# Variants of a minibinder against a Streptomyces DUF5753 domain-containing protein

The target is a DUF5753 domain-containing protein from Streptomyces.

Target sequence: MSERRERERAYAAEGVVWSRLAGLLPGAEDVAEIQGCWDIGEQEAGLFRLVDRLFELGLSVDDRTRAELAVMAQQWGVWDQLATDIVDLPGFERKLRVVEGLEPVDRAGGLALVPWMRCEPCGRILALEHRHESWGALSFSPVSYVVSVPDGSGTQIVLDAEGTGAVWRALDRLTESCREAAKIDGNLWGVGGD

Starting binder sequence: MEELLRRMNVRVMNNPKLDDEAVEVFFRGLDIVKNNGKGLTEEKLIKSEEDFKKIYELLKGVNITEEEIQEFLKKLKEIQEKRRKEQ

Predicted structure:
Amino acid sequence: MSERRERERAYAAEGVVWSRLAGLLPGAEDVAEIQGCWDIGEQEAGLFRLVDRLFELGLSVDDRTRAELAVMAQQWGVWDQLATDIVDLPGFERKLRVVEGLEPVDRAGGLALVPWMRCEPCGRILALEHRHESWGALSFSPVSYVVSVPDGSGTQIVLDAEGTGAVWRALDRLTESCREAAKIDGNLWGVGGD
Amino acid sequence: MEELLRRMNVRVMNNPKLDDEAVEVFFRGLDIVKNNGKGLTEEKLIKSEEDFKKIYELLKGVNITEEEIQEFLKKLKEIQEKRRKEQ
């Protein structure tokens, strides 16, 4: 199995999510602009523009869409810049909460967890695991995505951030206990409809 | 510079089509710039024009602008030169 083939599949699957997010905008020109950013490898600019247009048009997003925006922003390295805006987008969060600005929680080995998302029905928490750098700051990018399972055992699902599609797989692991809602919906990412 | 380094990092890491050798050389150069040369040893140096060309072509391939690429390469060369003069 080729690691490059796996990355190509993950990139194509992410492109499908991108097109759905672009489709949140009602105007064809806006959709084409956001899709154009993906097509030319300007995902960062596309995300800034998409979030800006959602606010300008007063559009609400559901909790899954907010989480997908956050995951996309993390994947492309602009979560720090978009976090407040993504969290502040209008909408109603009932099952999946996205947070920003929480204090890191220290771990062994010079690591720190920054809480990021919570699945309310099951209580799972997705955190960004960063390395403490010698100059006192956290690493630029997380080294892992960590999903805490609230079963009393201290179980954690740890995904290496360099793994193909790691942040998307982390979102799936966060929400997998809530699959009844996704099944009714038929729209868990990577899953076809009924 | 910090924003540029972050953007280069995610574009190289997330692009499925990049040459593995060029990616390795790029991340070695990225580390030199990120750490401002701290811990830089002779074997880690980016010395050959071939390696600089690999970095240039890779960054061009992920739509980093010519000006940004030259800024990064200039900084990389400056850090390595400063390291050579310090003994």

All structures and mutation effects here are computed predictions, not measurements.

1. Is the binder's Asn14Tyr variant likely to gain or lose affinity for the target? It is predicted to lose affinity, so the starting design remains the baseline. Asn14, in the binder's first helix, hydrogen-bonds to the backbone of target Gln75 and rests against both Gln75 and Trp76. With tyrosine, the binder has no reliable placement, perhaps because the large ring cannot reproduce the short amide's fit.

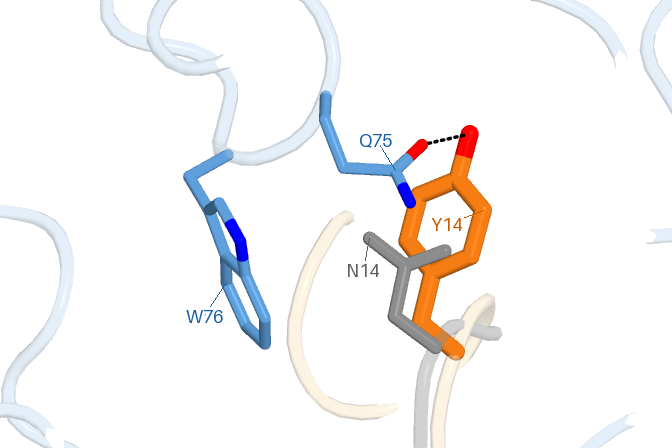
Asn14Tyr beside target Gln75 and Trp76, with the old side chain in gray, the new one in orange and target residues in blue. Only one of the repeated predictions is pictured each time, with dashes for its possible hydrogen bonds; a bond that most other predictions lack is treated as absent in the text.

2. What is the expected binding outcome of Leu18Trp? It is likely comparable to the baseline, which stays unchanged. Leu18, in a binder loop, only grazes target Arg4 and Arg7, while tryptophan makes a backbone hydrogen bond to that same Arg7. Such a bond needs no particular side chain, which may be why the extra bulk brings no benefit.

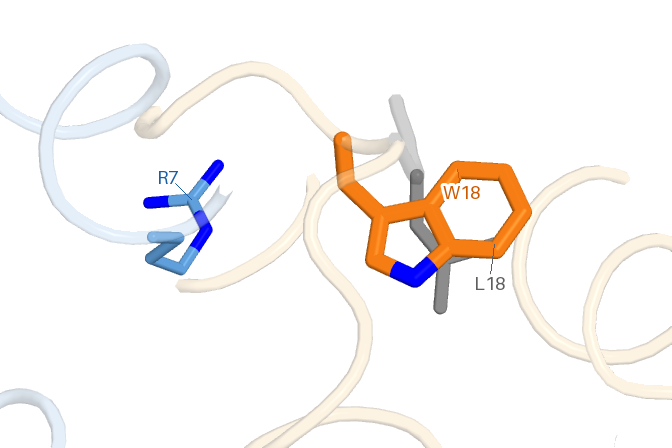
Leu18Trp beside target Arg7.

3. Were the binder to carry Arg7Tyr, how would it fare? It is predicted to fare worse, and the mutation is dropped. The binder's Arg7, in the first helix, lightly touches target Glu44, whereas the variant has no dependable bound position. Even a glancing positive charge may be useful beside this acidic part of the target.

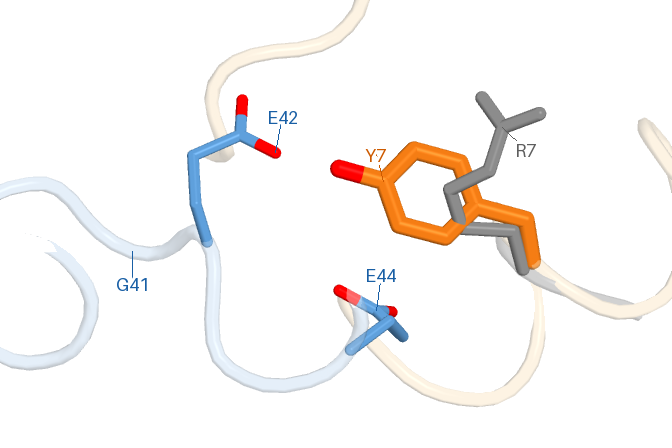
Arg7Tyr, laid onto the earlier design's pose, with target Gly41, Glu42 and Glu44.

4. Does the Asn63Gly variant gain or lose affinity? It loses predicted affinity, so asparagine stays. From a binder loop, Asn63 hydrogen-bonds to the backbone of target Ile40, and with glycine the modelled complex becomes uncertain. Glycine has no side chain to offer for that bond and may also loosen the loop.

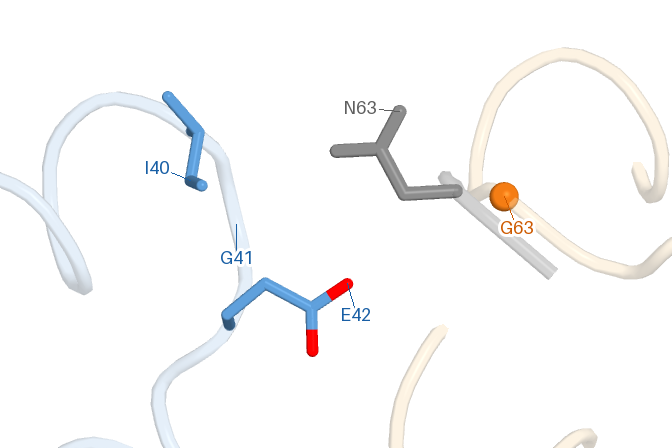
Asn63Gly with target Ile40, Gly41 and Glu42.

5. If the baseline acquires Lys17Phe, which way does binding move? Sharply upward in the prediction, and this variant becomes the baseline. The binder's loop residue Lys17 has no lasting target contact, but phenylalanine lies against target Glu8 and Tyr11. Neighbouring binder Pro16 also gains a backbone hydrogen bond to target Arg4. The ring probably suits the tyrosine and the nonpolar stem of the glutamate, helping to seat the loop on this target helix.

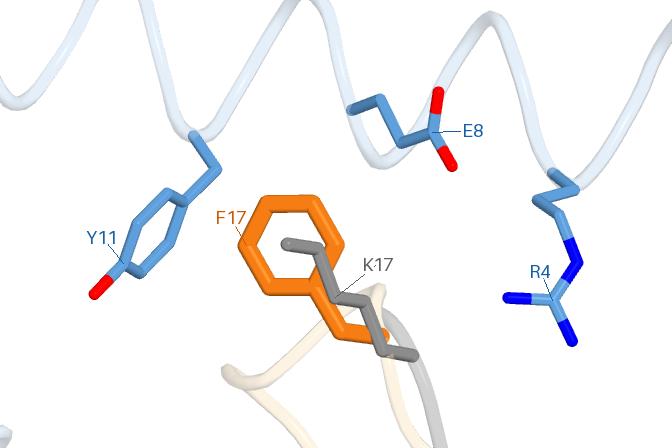
Lys17Phe with target Arg4, Glu8 and Tyr11.

6. Would the Met13Lys variant be a stronger or weaker candidate? Stronger, according to the prediction, and the mutation joins the baseline. Met13, in the binder's first helix, brushes target Glu162, and lysine brushes both Ala161 and Glu162. A positive charge near the glutamate may help, but these faint contacts do not fully explain the gain.

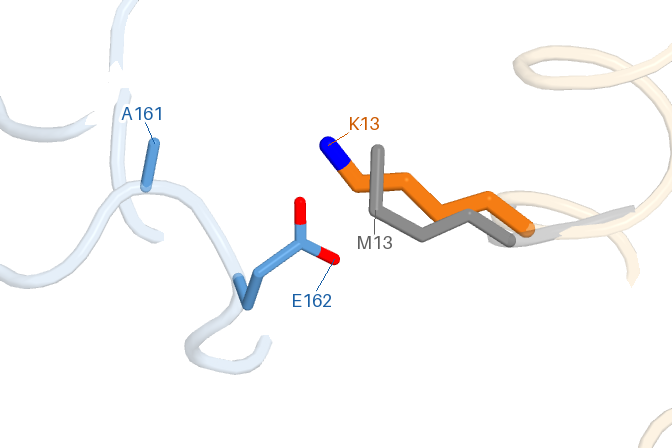
Met13Lys near target Ala161 and Glu162.

7. Is Asn9Phe likely to raise or lower affinity? It is predicted to raise it, and it is carried forward. Asn9, in the binder's first helix, makes no consistent contact, while phenylalanine settles against target Phe140. Binder Arg6 also gains a hydrogen bond to the Phe140 backbone. Pairing the two rings plausibly buries nonpolar surface and steadies the helix against this target loop.

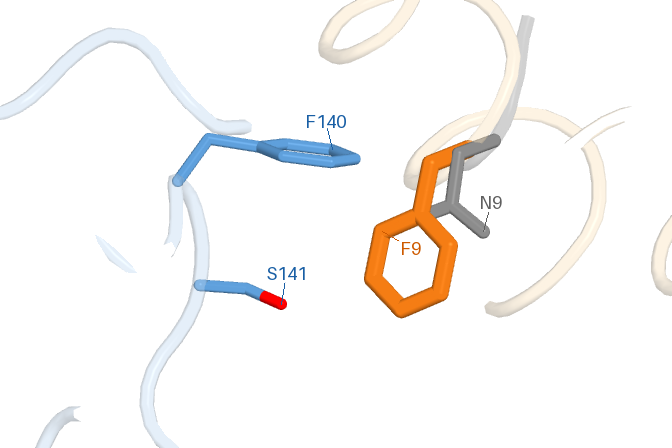
Asn9Phe with target Phe140 and Ser141.

8. How is Lys34Arg expected to compare with the baseline? Predicted binding is about the same, so lysine is retained. Lys34, in the binder's second helix, leans on target Phe140. Arginine keeps that contact and adds a salt bridge to target Glu133, whose benefit may be offset by the cost of drawing both charges away from water.

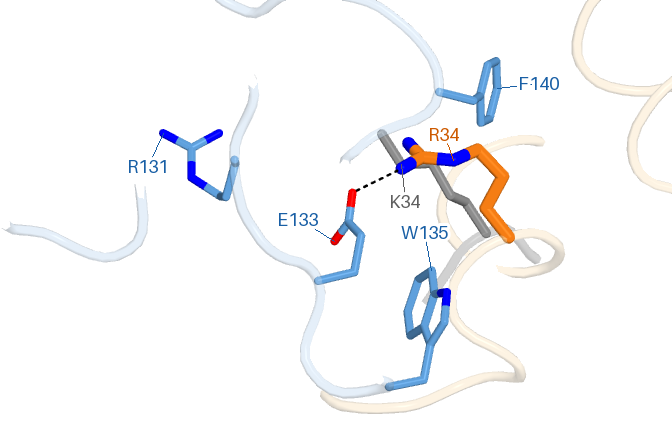
Lys34Arg with target Arg131, Glu133, Trp135 and Phe140.

9. How would a binder carrying Arg11Pro fare against the target? Far worse in the prediction, so the baseline stands. Arg11, in the binder's first helix, forms salt bridges with target Glu42 and Glu44, and the proline variant cannot be placed with confidence. Proline both removes the charge and tends to disrupt helices, and either effect could contribute.

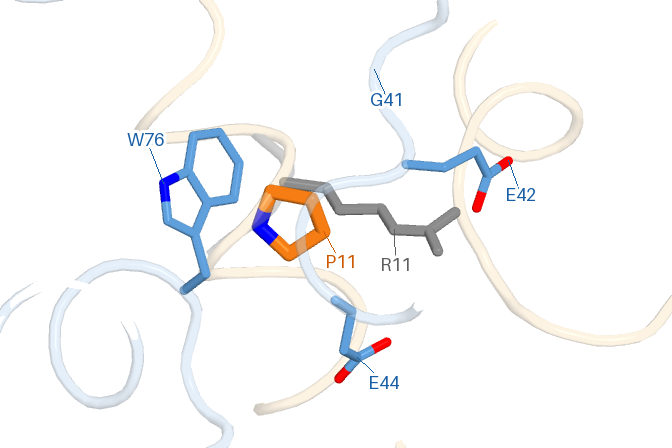
Arg11Pro with target Gly41, Glu42, Glu44 and Trp76.

10. Does Asn14Ser add affinity or take it away? It takes away a great deal of predicted affinity and is not kept. Binder Asn14 bonds to the backbone of target Gln75 and nestles against Gln75 and Trp76, but with serine no clear binding arrangement emerges. Serine can form hydrogen bonds, yet may be too short here. Together with the tyrosine result, this suggests that a polar group needs the proper reach.

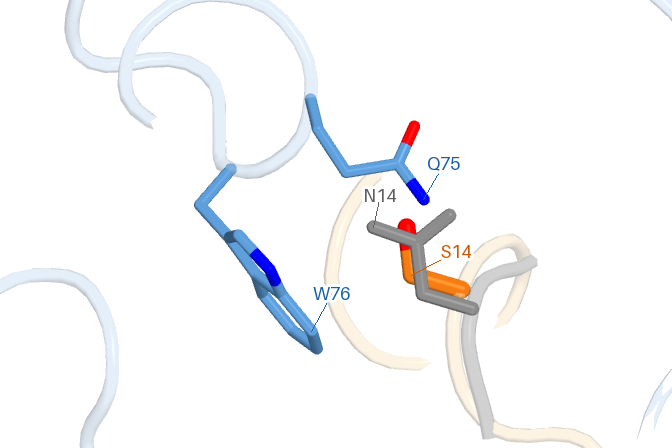
Asn14Ser beside target Gln75 and Trp76.

11. If Asp20Pro enters the baseline, where does binding go? Probably nowhere, as the prediction stays flat, and aspartate remains. Asp20, at the start of the binder's second helix, forms salt bridges with target Arg4 and Arg7. Proline merely skims Arg4, while binder Lys13 gains a backbone hydrogen bond to target Arg7. That bond may compensate, or the bridges may contribute little. Proline is also generally tolerated where a helix begins.

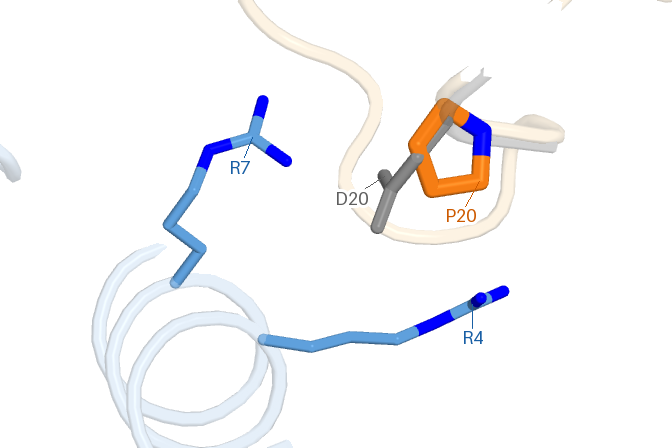
Asp20Pro with target Arg4 and Arg7.

12. Would Val10Asn make a stronger or weaker candidate? A weaker one, as modelled, so valine stays. Both residues sit against target Trp76 from the binder's first helix, but in the variant binder Arg11 loses its salt bridge to target Glu42. A polar amide probably suits the tryptophan surface less well than valine does, and it may disturb the neighbouring arginine.

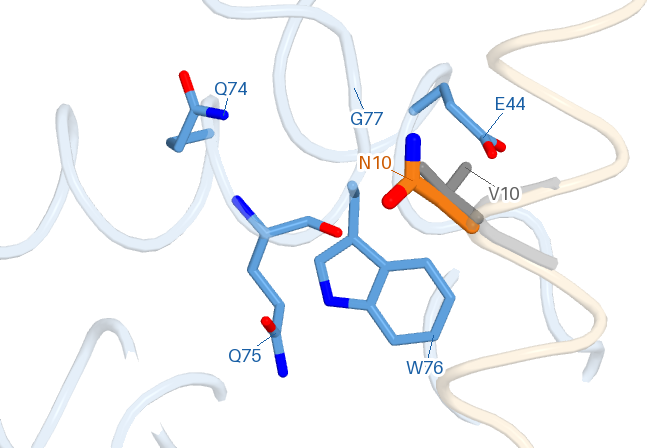
Val10Asn with target Glu44, Gln74, Gln75, Trp76 and Gly77.

13. Is the Asp19Glu variant likely to gain or lose affinity? Likely neither, as predicted affinity holds, and the baseline is unchanged. Neither residue at this binder loop position keeps up a contact with the target, so a longer side chain with the same charge presumably has little to alter.

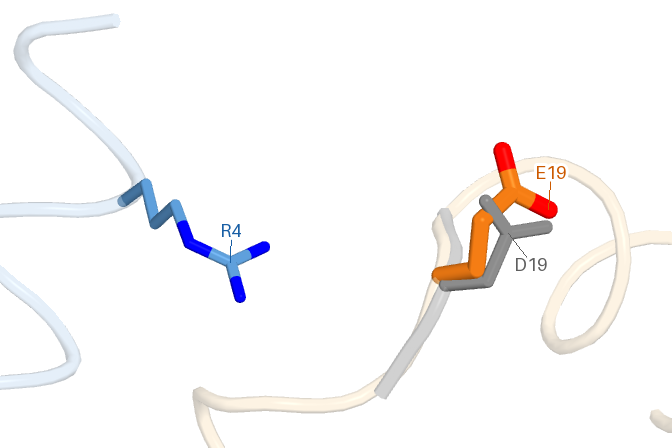
Asp19Glu with target Arg4.

14. What binding outcome is expected from Val10Glu? Binding is predicted to be severely impaired, and the mutation is set aside. Binder Val10 rests on target Trp76, whereas the glutamate variant finds no convincing position on the target. As with asparagine, polarity seems unwelcome here. A full negative charge is probably costlier still to bury, and nearby target Glu44 may repel it.

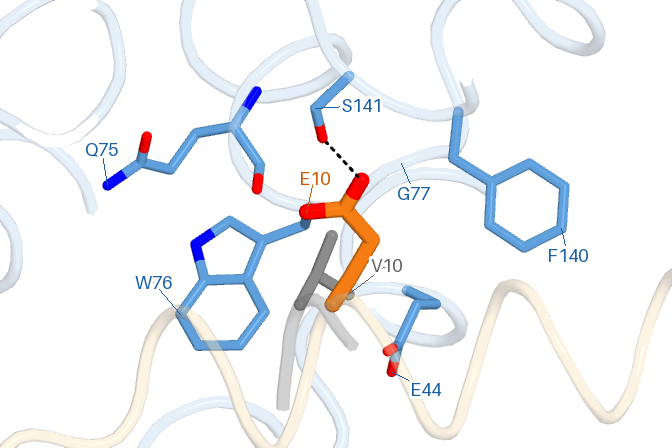
Val10Glu with target Glu44, Gln75, Trp76, Gly77, Phe140 and Ser141.

15. Were the binder to carry Arg6Asp, how would it compare with the baseline? It is expected to bind less well, so arginine is kept. From the binder's first helix, Arg6 forms a salt bridge with target Asp80, lies against Gly77 and Phe140, and hydrogen-bonds to the Phe140 backbone. Aspartate retains only the packing against Phe140, a residue that binder Val10 now touches and binder Lys34 no longer does. The shorter reach and a like charge near Asp80 probably account for the decline.

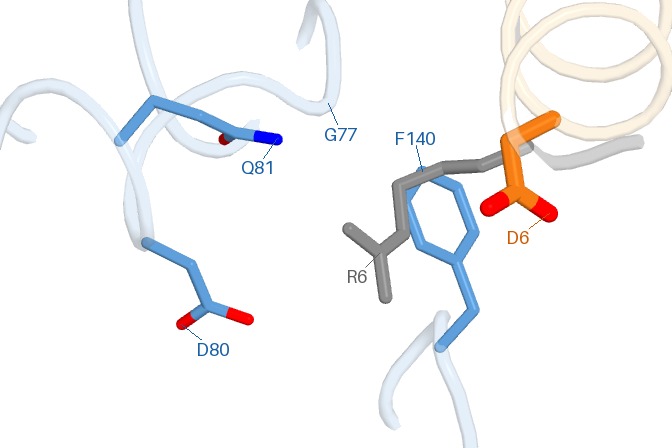
Arg6Asp with target Gly77, Asp80, Gln81 and Phe140.

16. Does the Leu30Thr variant gain or lose affinity? Its computed affinity falls, and leucine stays. Leu30, in the binder's second helix, only just reaches target Phe140, and threonine makes no stable contact. Binder Phe9 also loses its packing against Phe140, and binder Arg6 its bond to that residue's backbone. Leucine may therefore matter mainly as a support for the residues around Phe140.

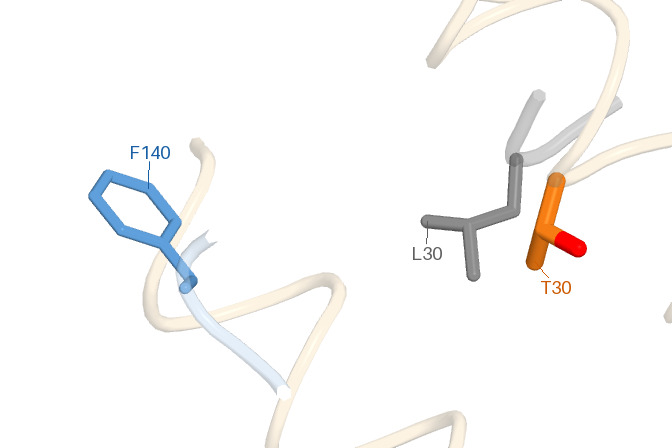
Leu30Thr near target Phe140.

17. If the baseline takes on Asn14Phe, which direction does binding move? Steeply downward in the prediction, so the mutation is not adopted. Phenylalanine still contacts target Gln75 and Trp76 but lacks asparagine's hydrogen bond to the Gln75 backbone. Binder Arg6 loses its bond to target Phe140, and binder Arg11 its bridge to target Glu42. New packing between binder Leu5 and target Phe140, and a salt bridge from binder Lys13 to target Glu162, do not make up the difference. Like tyrosine and serine, phenylalanine points to a site that needs asparagine's size and bonding geometry.

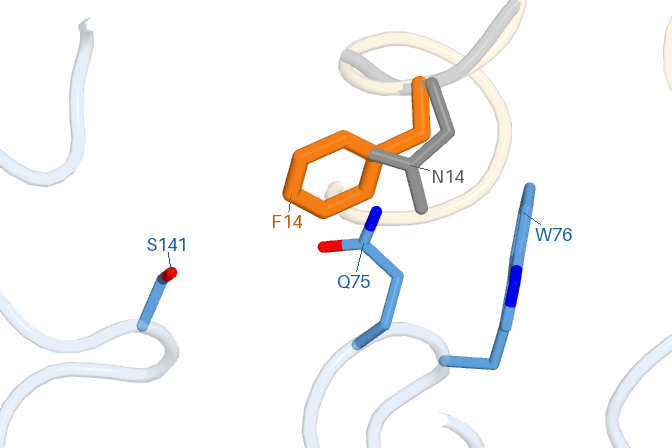
Asn14Phe with target Gln75, Trp76 and Ser141.

The best design overall carries Lys17Phe, Met13Lys and Asn9Phe. It is predicted to bind far better than the starting design, and its interface is modelled with confidence.

Final binder sequence: MEELLRRMFVRVKNNPFLDDEAVEVFFRGLDIVKNNGKGLTEEKLIKSEEDFKKIYELLKGVNITEEEIQEFLKKLKEIQEKRRKEQ

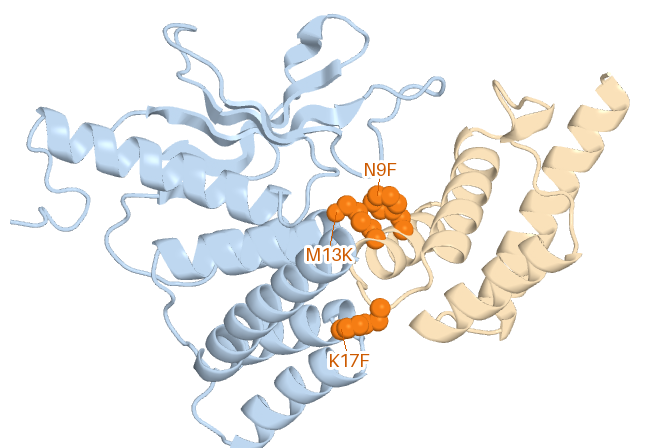
The whole final complex, with the target in pale blue, the binder in pale orange and the side chains that differ from the start as orange spheres.

The predictions favor a binder whose first helix carries much of the interface. They call for arginine at position 6 to meet target Asp80 and Phe140, nonpolar valine at 10 against target Trp76, and asparagine at 14 to reach the backbone of target Gln75. Positive side chains suit the acidic surroundings, with binder Arg7 and Arg11 facing the target's Glu42 and Glu44 patch, and binder Lys13 near target Glu162.

They also favor aromatic rings at binder position 9, against target Phe140, and at 17, against target Glu8 and Tyr11. Binder Leu30 appears to support the Phe140 site, while binder Asn63 holds the backbone of target Ile40. The mutations tried at binder positions 18, 19, 20 and 34 make little predicted difference. What the predictions disfavor is an acid at 6, tyrosine at 7, a polar or charged residue at 10, proline at 11, a bulky ring or short serine at 14, and trimming the side chain at 30 or 63.